Mutating a minibinder against a MerR family regulator

The target was a MerR family transcriptional regulator from Actinomycetes, or possibly one domain of it. The binding site was mostly helical, with small and medium hydrophobic side chains lying among aromatic residues and several arginines.

Target sequence: MAARFGLATHVLRHWEDVGLLRPARDGAGRRRYVRDDVVRVAVVLRSKAAGMTLEQIVVLLDAEARDRHEVLEGHLADLDRRMEEMRRSREMTEHALRCRAHDIATCPRFEAGVEDLLAGREHAFGKPLAAPASPSRGG

The starting design was a 67-residue minibinder: MNLIEIVEWVAPLVFNPELWERLLSVAKSIDESDDDDDDAFDALIIMIVVVVDDYDERNGGDSSDSD

Co-folded model of the target and the binder:
């Protein structure tokens, strides 16, 4: 618990160093967080969860950045692609759930997904296979 | 935008319902007092980061800047 608290303050100081936060200082030089800092923290956390890097989030939060629009458009395009992959994965999972064969490799819908992947369609089963594993029966 | 609305924005990132309830309670308390106490916002910010970052403990990873 105390280690989590110390880790959190270290993270907040790092965000300050890279420009994500700029808290005010009081007369003793101590950090003073305000409501806008809470908003910025929430934005940083949500953007990280959405797959943005800290560098991209810095651009997002900089009202004067000229490339903010391009970063946002690129991120939206990535989100659209991921949503479609998830939709296809959900559909294939539903088919697998309804498939009566215990060996999914003989399921016609699974075979169709493999054929789509081999034909170069990038969203078979929600993701292209990076490399075929050895599907031989384990000994 | 009040603090409850801000905290709700991170709700999908919080996996522990008990920690979520605590976070929401702190935000409500600050909004009801409508006071700009440095201790209140500092505590809330640290709590948000701790609560969201807590799932890293399950995975054993430090991913604060890796992605």
């Amino acid at each position: 618990m105390a280690a989590r608290f110390g880790l959190a303050t270290h993270v907040l100081r790092h965000w300050e160093d890279v420009g994500l936060l700029r808290p005010a200082r009081d007369g003793a030089g101590r950090r003073r967080y305000v409501r806008d800092d809470v908003v910025r923290v929430a934005v940083v956390l949500r953007s990280k969860a959405a797959g943005m890097t800290l560098e991209q989030i810095v651009v997002l939060l900089d009202a004067e950045a000229r490339d903010r629009h391009e970063v946002l458009e690129g991120h939206l395009a990535d989100l659209d692609r991921r949503m479609e992959e998830m939709r296809r994965s959900r559909e294939m999972t539903e088919h697998a759930l309804r498939c009566r064969a215990h060996d999914i490799a003989t399921c016609p819908r699974f075979e169709a997904g493999v054929e789509d992947l081999l034909a170069g369609r990038e969203h078979a089963f929600g993701k292209p296979l990076a490399a075929p594993a050895s599907p031989s029966r384990g000994g | 935008m009040n603090l409850i609305e801000i905290v709700e924005w991170v709700a999908p990132l919080v996996f522990n319902p008990e920690l979520w309830e605590r976070l929401l309670s702190v935000a409500k308390s600050i909004d009801e007092s409508d006071d700009d106490d440095d201790d209140a916002f500092d505590a809330l910010i640290i709590m948000i980061v701790v609560v969201v970052d807590d799932y890293d403990e399950r995975n054993g990873g430090d991913s604060s800047d890796s992605d």

Its first helix lay against the target's R35 to A49 stretch, while its third reached from target R32 and Y33 across to R4 and F5. Each step mutated the best design so far, called the parent, and was judged against it. All structures and binding effects here were computed, not measured in experiments.

The first step combined F41A, S63D and D67L. Binder F41, in helix 3, had rested against target Y33, V34 and R35, while the tail residues S63 and D67 had no lasting contacts. Predicted binding was far weaker, and no reliable pose emerged. Losing the aromatic ring was a plausible cause, though the tail mutations could also have contributed.

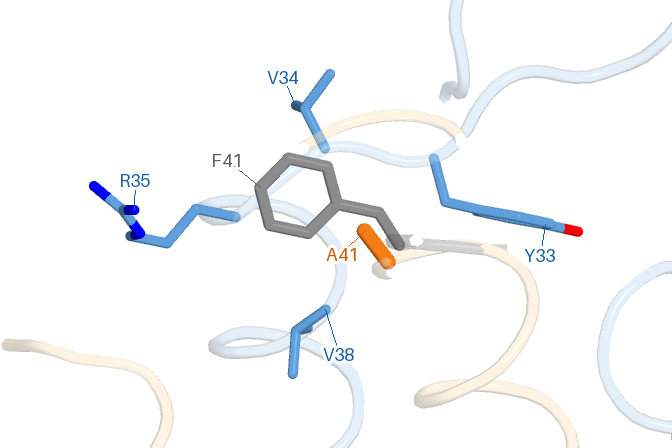
F41A beside target Y33, V34, R35 and V38, with the old side chain gray, the new one orange and target residues blue. The close-ups each come from a single predicted structure, whose polar contacts are dashed; the text counts only contacts that most of the models share.

D65L changed a tail aspartate that had only grazed target H14 and L54. The mutation was expected to enhance affinity and was kept. The leucine settled against target V11 and L45, probably covering hydrophobic surface that a charged side chain suited poorly.

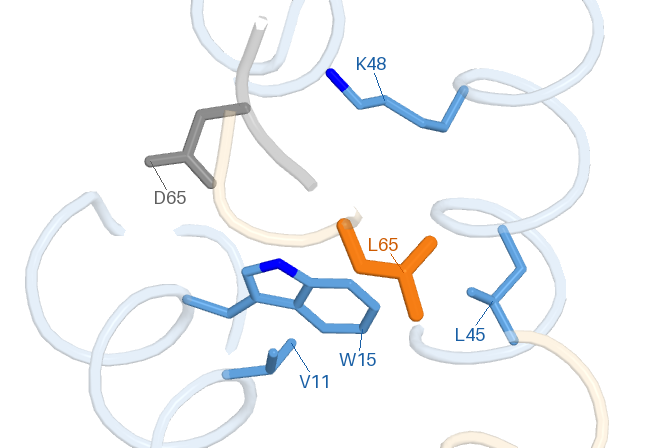
D65L near target V11, W15, L45 and K48, with the old binder laid onto the new pose.

L13F enlarged a helix 1 residue that had touched target L45, R46 and A49. It was expected to reduce affinity sharply, and the complex could not be modelled with confidence. The ring may have been hard to accommodate in this particular parent.

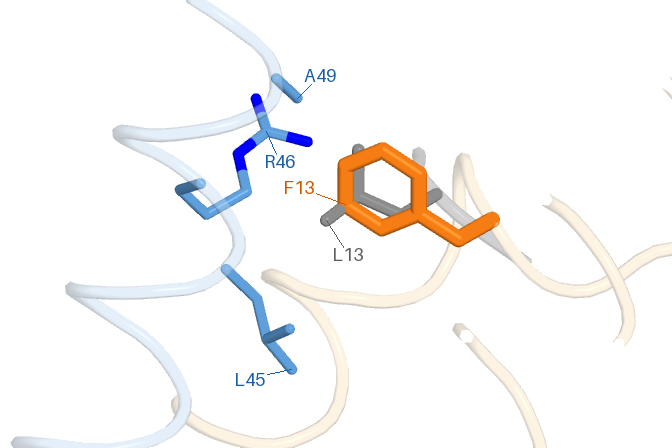
L13F with target L45, R46 and A49.

N16D put a negative charge at a binder loop position with no regular target contact. Predicted binding was weaker. The aspartate formed a salt bridge with target R4, but the one between binder D31 and target R35 disappeared, so the new pairing may have come at a cost elsewhere.

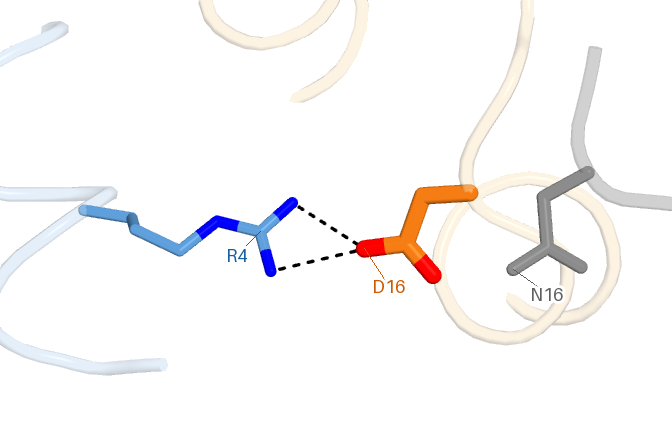
N16D and target R4.

Next came I6F, at a helix 1 isoleucine lying against target V38 and V39. This was expected to hurt badly, and it left no trustworthy pose. A rigid ring may have been too bulky so close to the target helix.

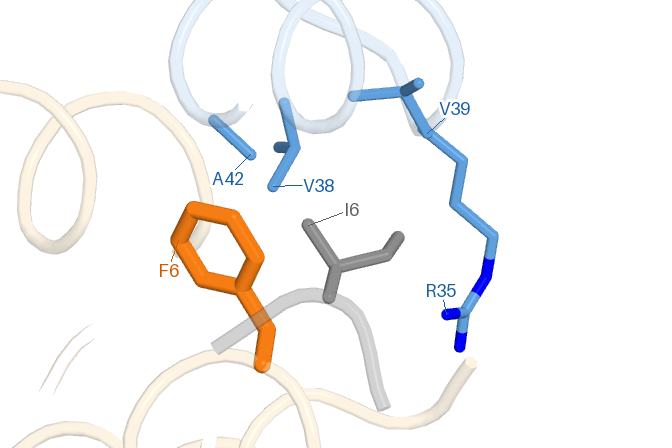
I6F with target R35, V38, V39 and A42.

I48L reshaped a helix 3 side chain that had just brushed target V38, V41 and L45. Predicted binding was stronger, and this design became the parent. Leucine packed against target V41, while binder V51 and V52 gained contacts with target L45 and W15, respectively. Branching farther from the backbone, leucine probably fitted better, and it also tends to favor helices.

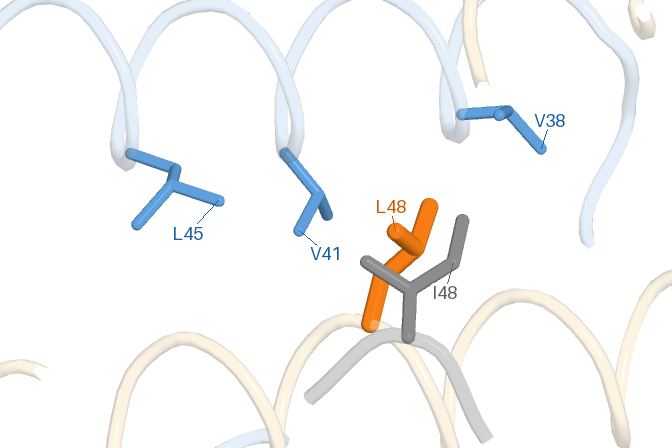
I48L among target V38, V41 and L45.

I46Y placed an aromatic ring where helix 3 had met target F5. Predicted binding was essentially unchanged, so the parent stayed. Tyrosine retained F5 and also reached target L12, suggesting there was room for a larger residue but little reward for it.

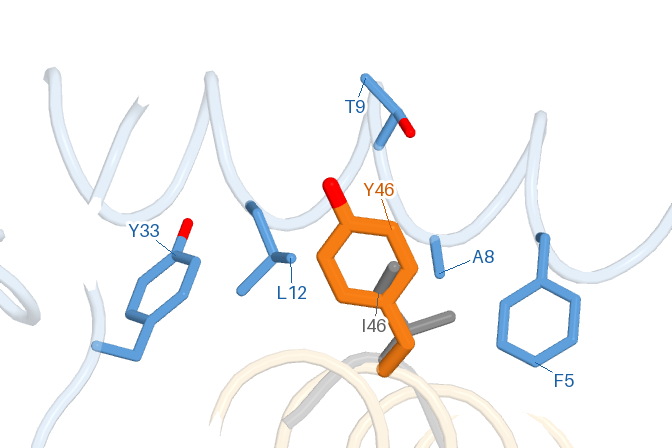
I46Y near target F5, A8, T9, L12 and Y33.

R22Y and F41Y were tried together. Binder R22, in helix 2, had no persistent target contact, and F41 lay against target Y33, V34, R35 and V38. The pair was expected to neither help nor hurt and was dropped. Y22 made no steady contact either, and Y41 kept the same neighbors, consistent with the ring mattering more than the added hydroxyl.

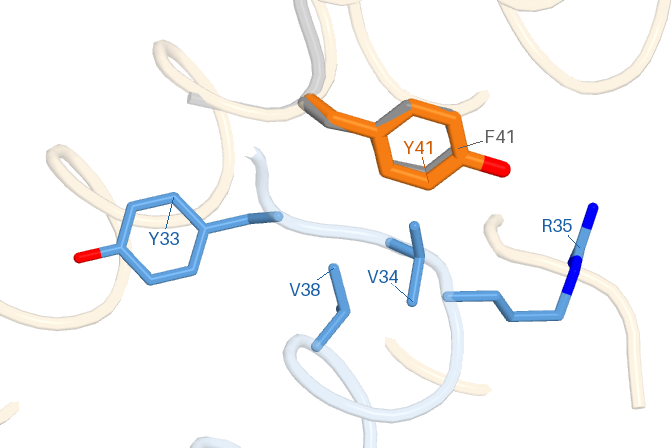
F41Y beside target Y33, V34, R35 and V38.

D38E lengthened a helix 3 acid that had packed and formed a salt bridge with target R32. Predicted affinity stayed about level, leaving the parent in place. Glutamate preserved both interactions, presumably because the flexible arginine could meet either acid.

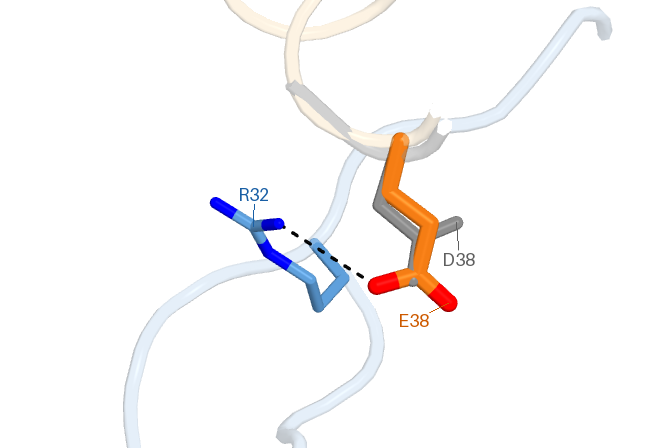
D38E and target R32.

P12I replaced a helix 1 proline that had scarcely reached target R46. Predicted binding was much weaker, with no dependable pose. So marginal a contact did not explain the loss; proline may instead have been shaping the binder's backbone.

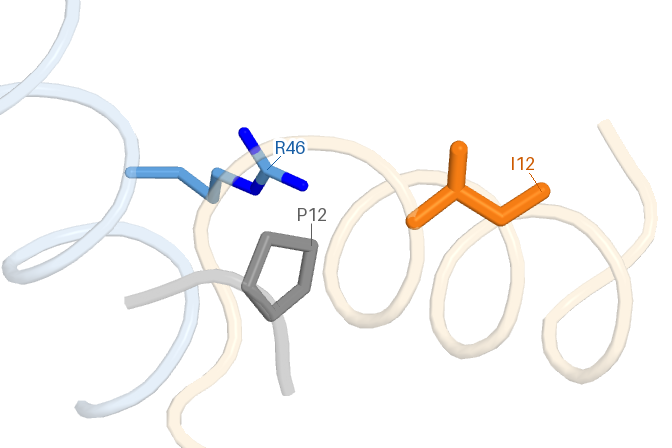
P12I near target R46, with the variant laid onto the earlier design's pose.

V10Y changed a helix 1 valine nestled against target A42 and L45. It was expected to reduce affinity greatly. Tyrosine added packing on target V41 and hydrogen bonds to the backbone of target V38, V41 and A42. However, binder W9 lost target V43 and R46, and binder L13 also lost R46. The large ring probably pushed its neighbors out of place.

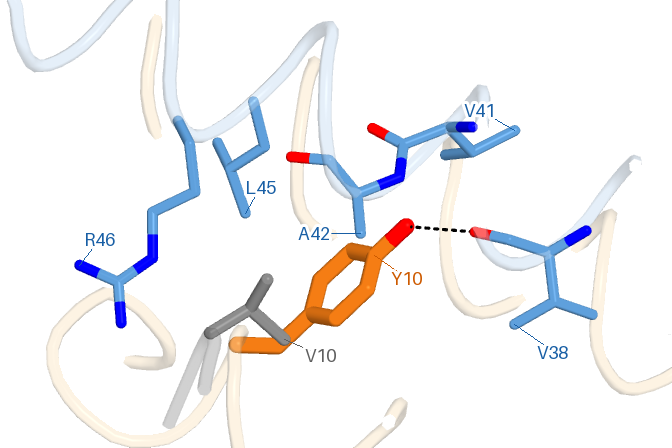
V10Y with target V38, V41, A42, L45 and R46.

The next step paired L3F with I45V. Binder L3, in helix 1, had touched target R35 and V38, and binder I45, in helix 3, had touched target L12, Y33, D37 and V38. Together they were expected to help, and both were carried forward. F3 kept the leucine's partners, while V45 gave up only L12. Binder D39 gained a salt bridge with target R32 and binder D42 packed on target R32 and Y33, although binder I6 lost its contacts. Helix 3 may have seated better, but neither mutation could be credited alone.

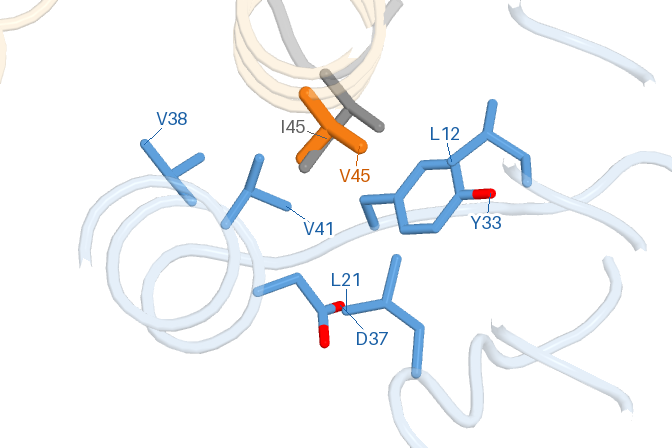
I45V among target L12, L21, Y33, D37, V38 and V41.

V50E, D53I and D67N followed as a group. In helix 3, V50 had only skimmed target R4 and A8, and D53 had skimmed target V11; the tail's D67 had no stable partner. Predicted binding was stronger, making this the new parent. I53 packed on target L7, A8 and V11, E50 lay against target R4, and N67 remained free. Binder E57 also regained a salt bridge with R4. Matching a hydrophobic residue to a hydrophobic patch and an acid to an arginine probably helped, though their separate effects were unknown.

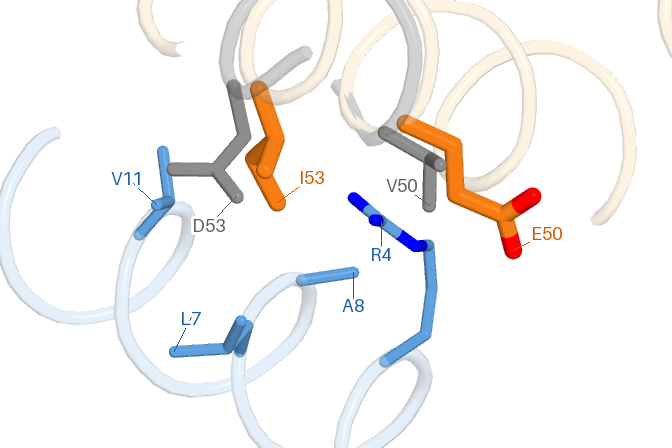
D53I and V50E with target R4, L7, A8 and V11.

F3M and E57N altered the binder's contact with target R35 and V38 and its helix 3 salt bridge to target R4, respectively. Predicted binding hardly moved, and neither was kept. Methionine covered the same residues as the ring, while asparagine only grazed R4. Unless the effects cancelled, neither the ring nor this salt bridge seemed essential.

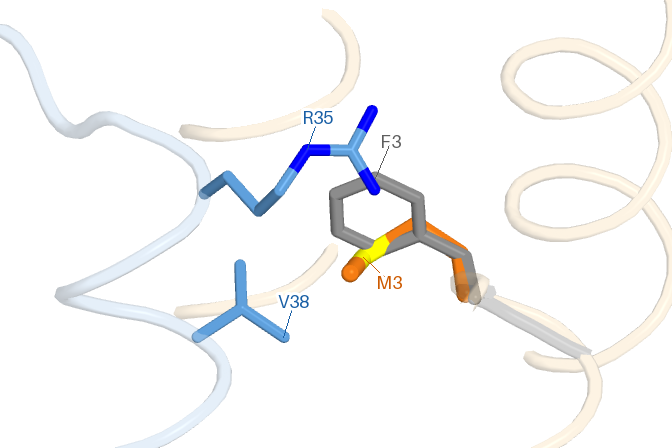
F3M beside target R35 and V38.

D56Y replaced a helix 3 aspartate that had formed a salt bridge with target K48. The swap was expected to hurt considerably. Tyrosine hydrogen-bonded to the K48 backbone, but the charge pair was gone, and binder V52 lost target W15 and K48. Both the missing charge and the added bulk could have been responsible.

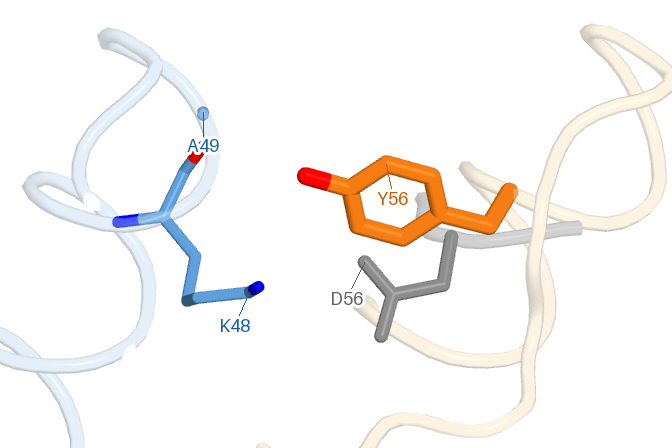
D56Y near target K48 and A49.

V49N made a helix 3 position polar where valine had sat among target A8, V11, L12 and W15. This was expected to reduce affinity. Asparagine kept L12 and hydrogen-bonded to the A8 backbone, but lost V11 and W15. That bond probably could not repay the cost of burying an amide in a hydrophobic patch.

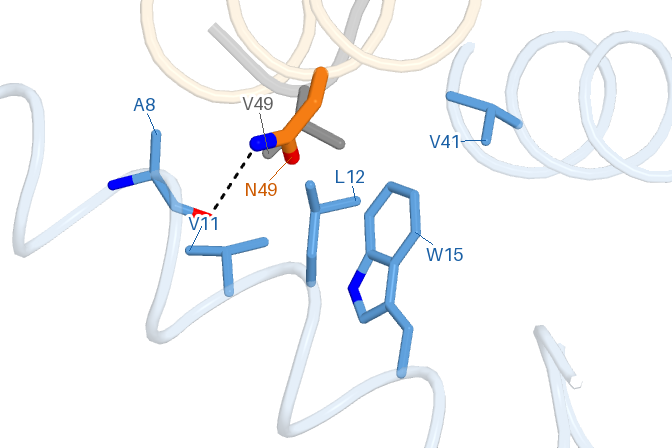
V49N among target A8, V11, L12, W15 and V41.

L13F was then tried on the current parent, where the leucine still touched target L45, R46 and A49. This time predicted binding was about the same, and leucine was retained. Phenylalanine held all the same partners. The mutations adopted since the earlier attempt may have made the interface more tolerant, though the contacts did not show how.

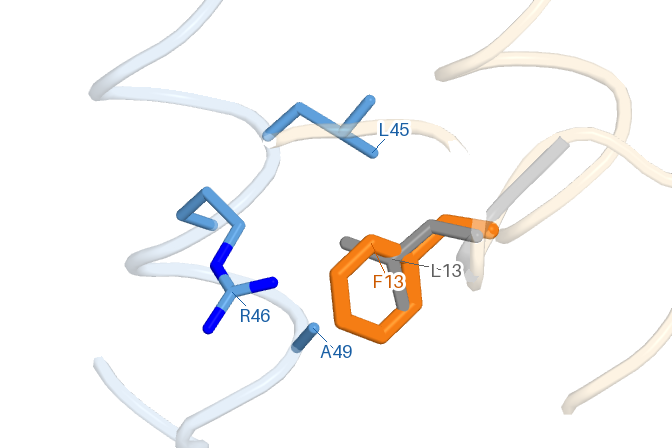
L13F against target L45, R46 and A49.

E57W exchanged the binder glutamate paired with target R4 for a large aromatic residue. No appreciable change in affinity was predicted, so the parent stood. Tryptophan found no steady contact. As with E57N, the salt bridge looked dispensable, perhaps because other binder acids lay near R4.

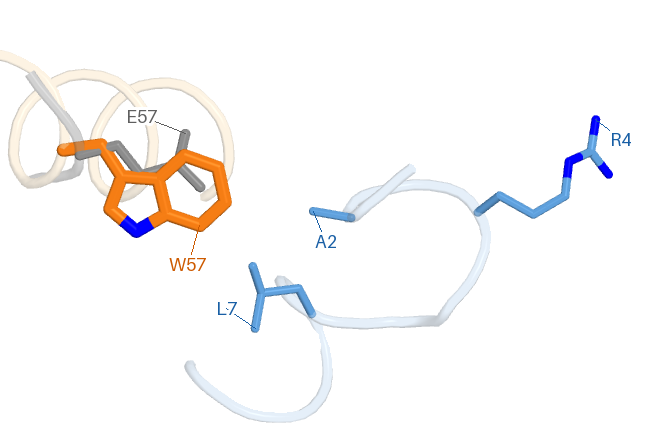
E57W near target A2, R4 and L7.

D38Y changed the helix 3 aspartate that by then only packed against target R32. It was expected to make little difference and was not adopted. Tyrosine lay on target V34 instead, and binder D39 and D42 may have been enough to satisfy the arginine.

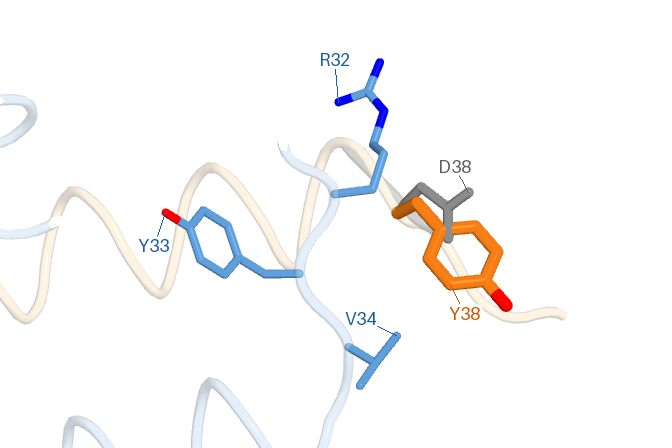
D38Y with target R32, Y33 and V34.

The best design overall came from the V50E, D53I and D67N step, and also carried D65L, I48L, L3F and I45V. Its interface was modelled with confidence, and its predicted binding was far stronger than the starting design's, although binder L65 no longer made steady target contact.

Final sequence: MNFIEIVEWVAPLVFNPELWERLLSVAKSIDESDDDDDDAFDALVIMLVEVVIDYDERNGGDSSLSN

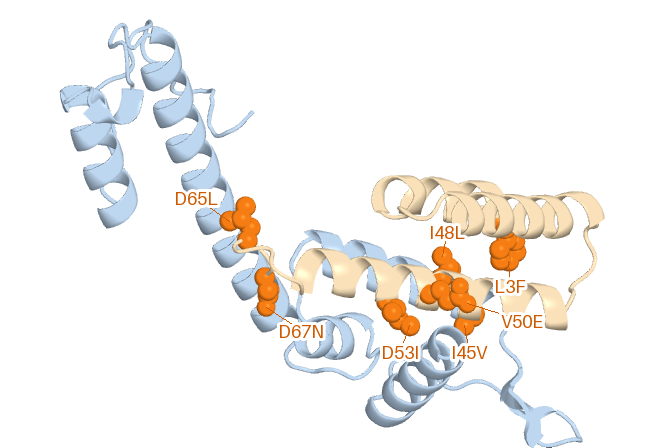
The final complex, with the target pale blue, the binder pale orange and side chains that differ from the start as orange spheres.

For this target, the predictions favored a closely fitted hydrophobic core. On binder helix 3, that meant aliphatic residues at 45, 48, 49 and 53, covering target L7, A8, V11, L12, W15, V38 and V41, with V52 and Y55 against target L45 and K48. Position 41 appeared to suit an aromatic ring. On helix 1, W9, a compact V10 and L13 covered the target's A42 to A49 stretch, while position 3 accepted several hydrophobic side chains.

Around that core, the predictions favored acids facing the target's positive charges, most clearly binder D56 opposite target K48. Binder D39 and D42 met target R32, and binder E50 and D54 met target R4, whereas positions 38 and 57 tolerated other residues. The predictions argued against aromatic rings at binder positions 6, 10 and 56, a polar residue at 49, aspartate at 16 and isoleucine in place of P12. New hydrogen bonds or salt bridges were not expected to help when they came at the expense of existing interactions.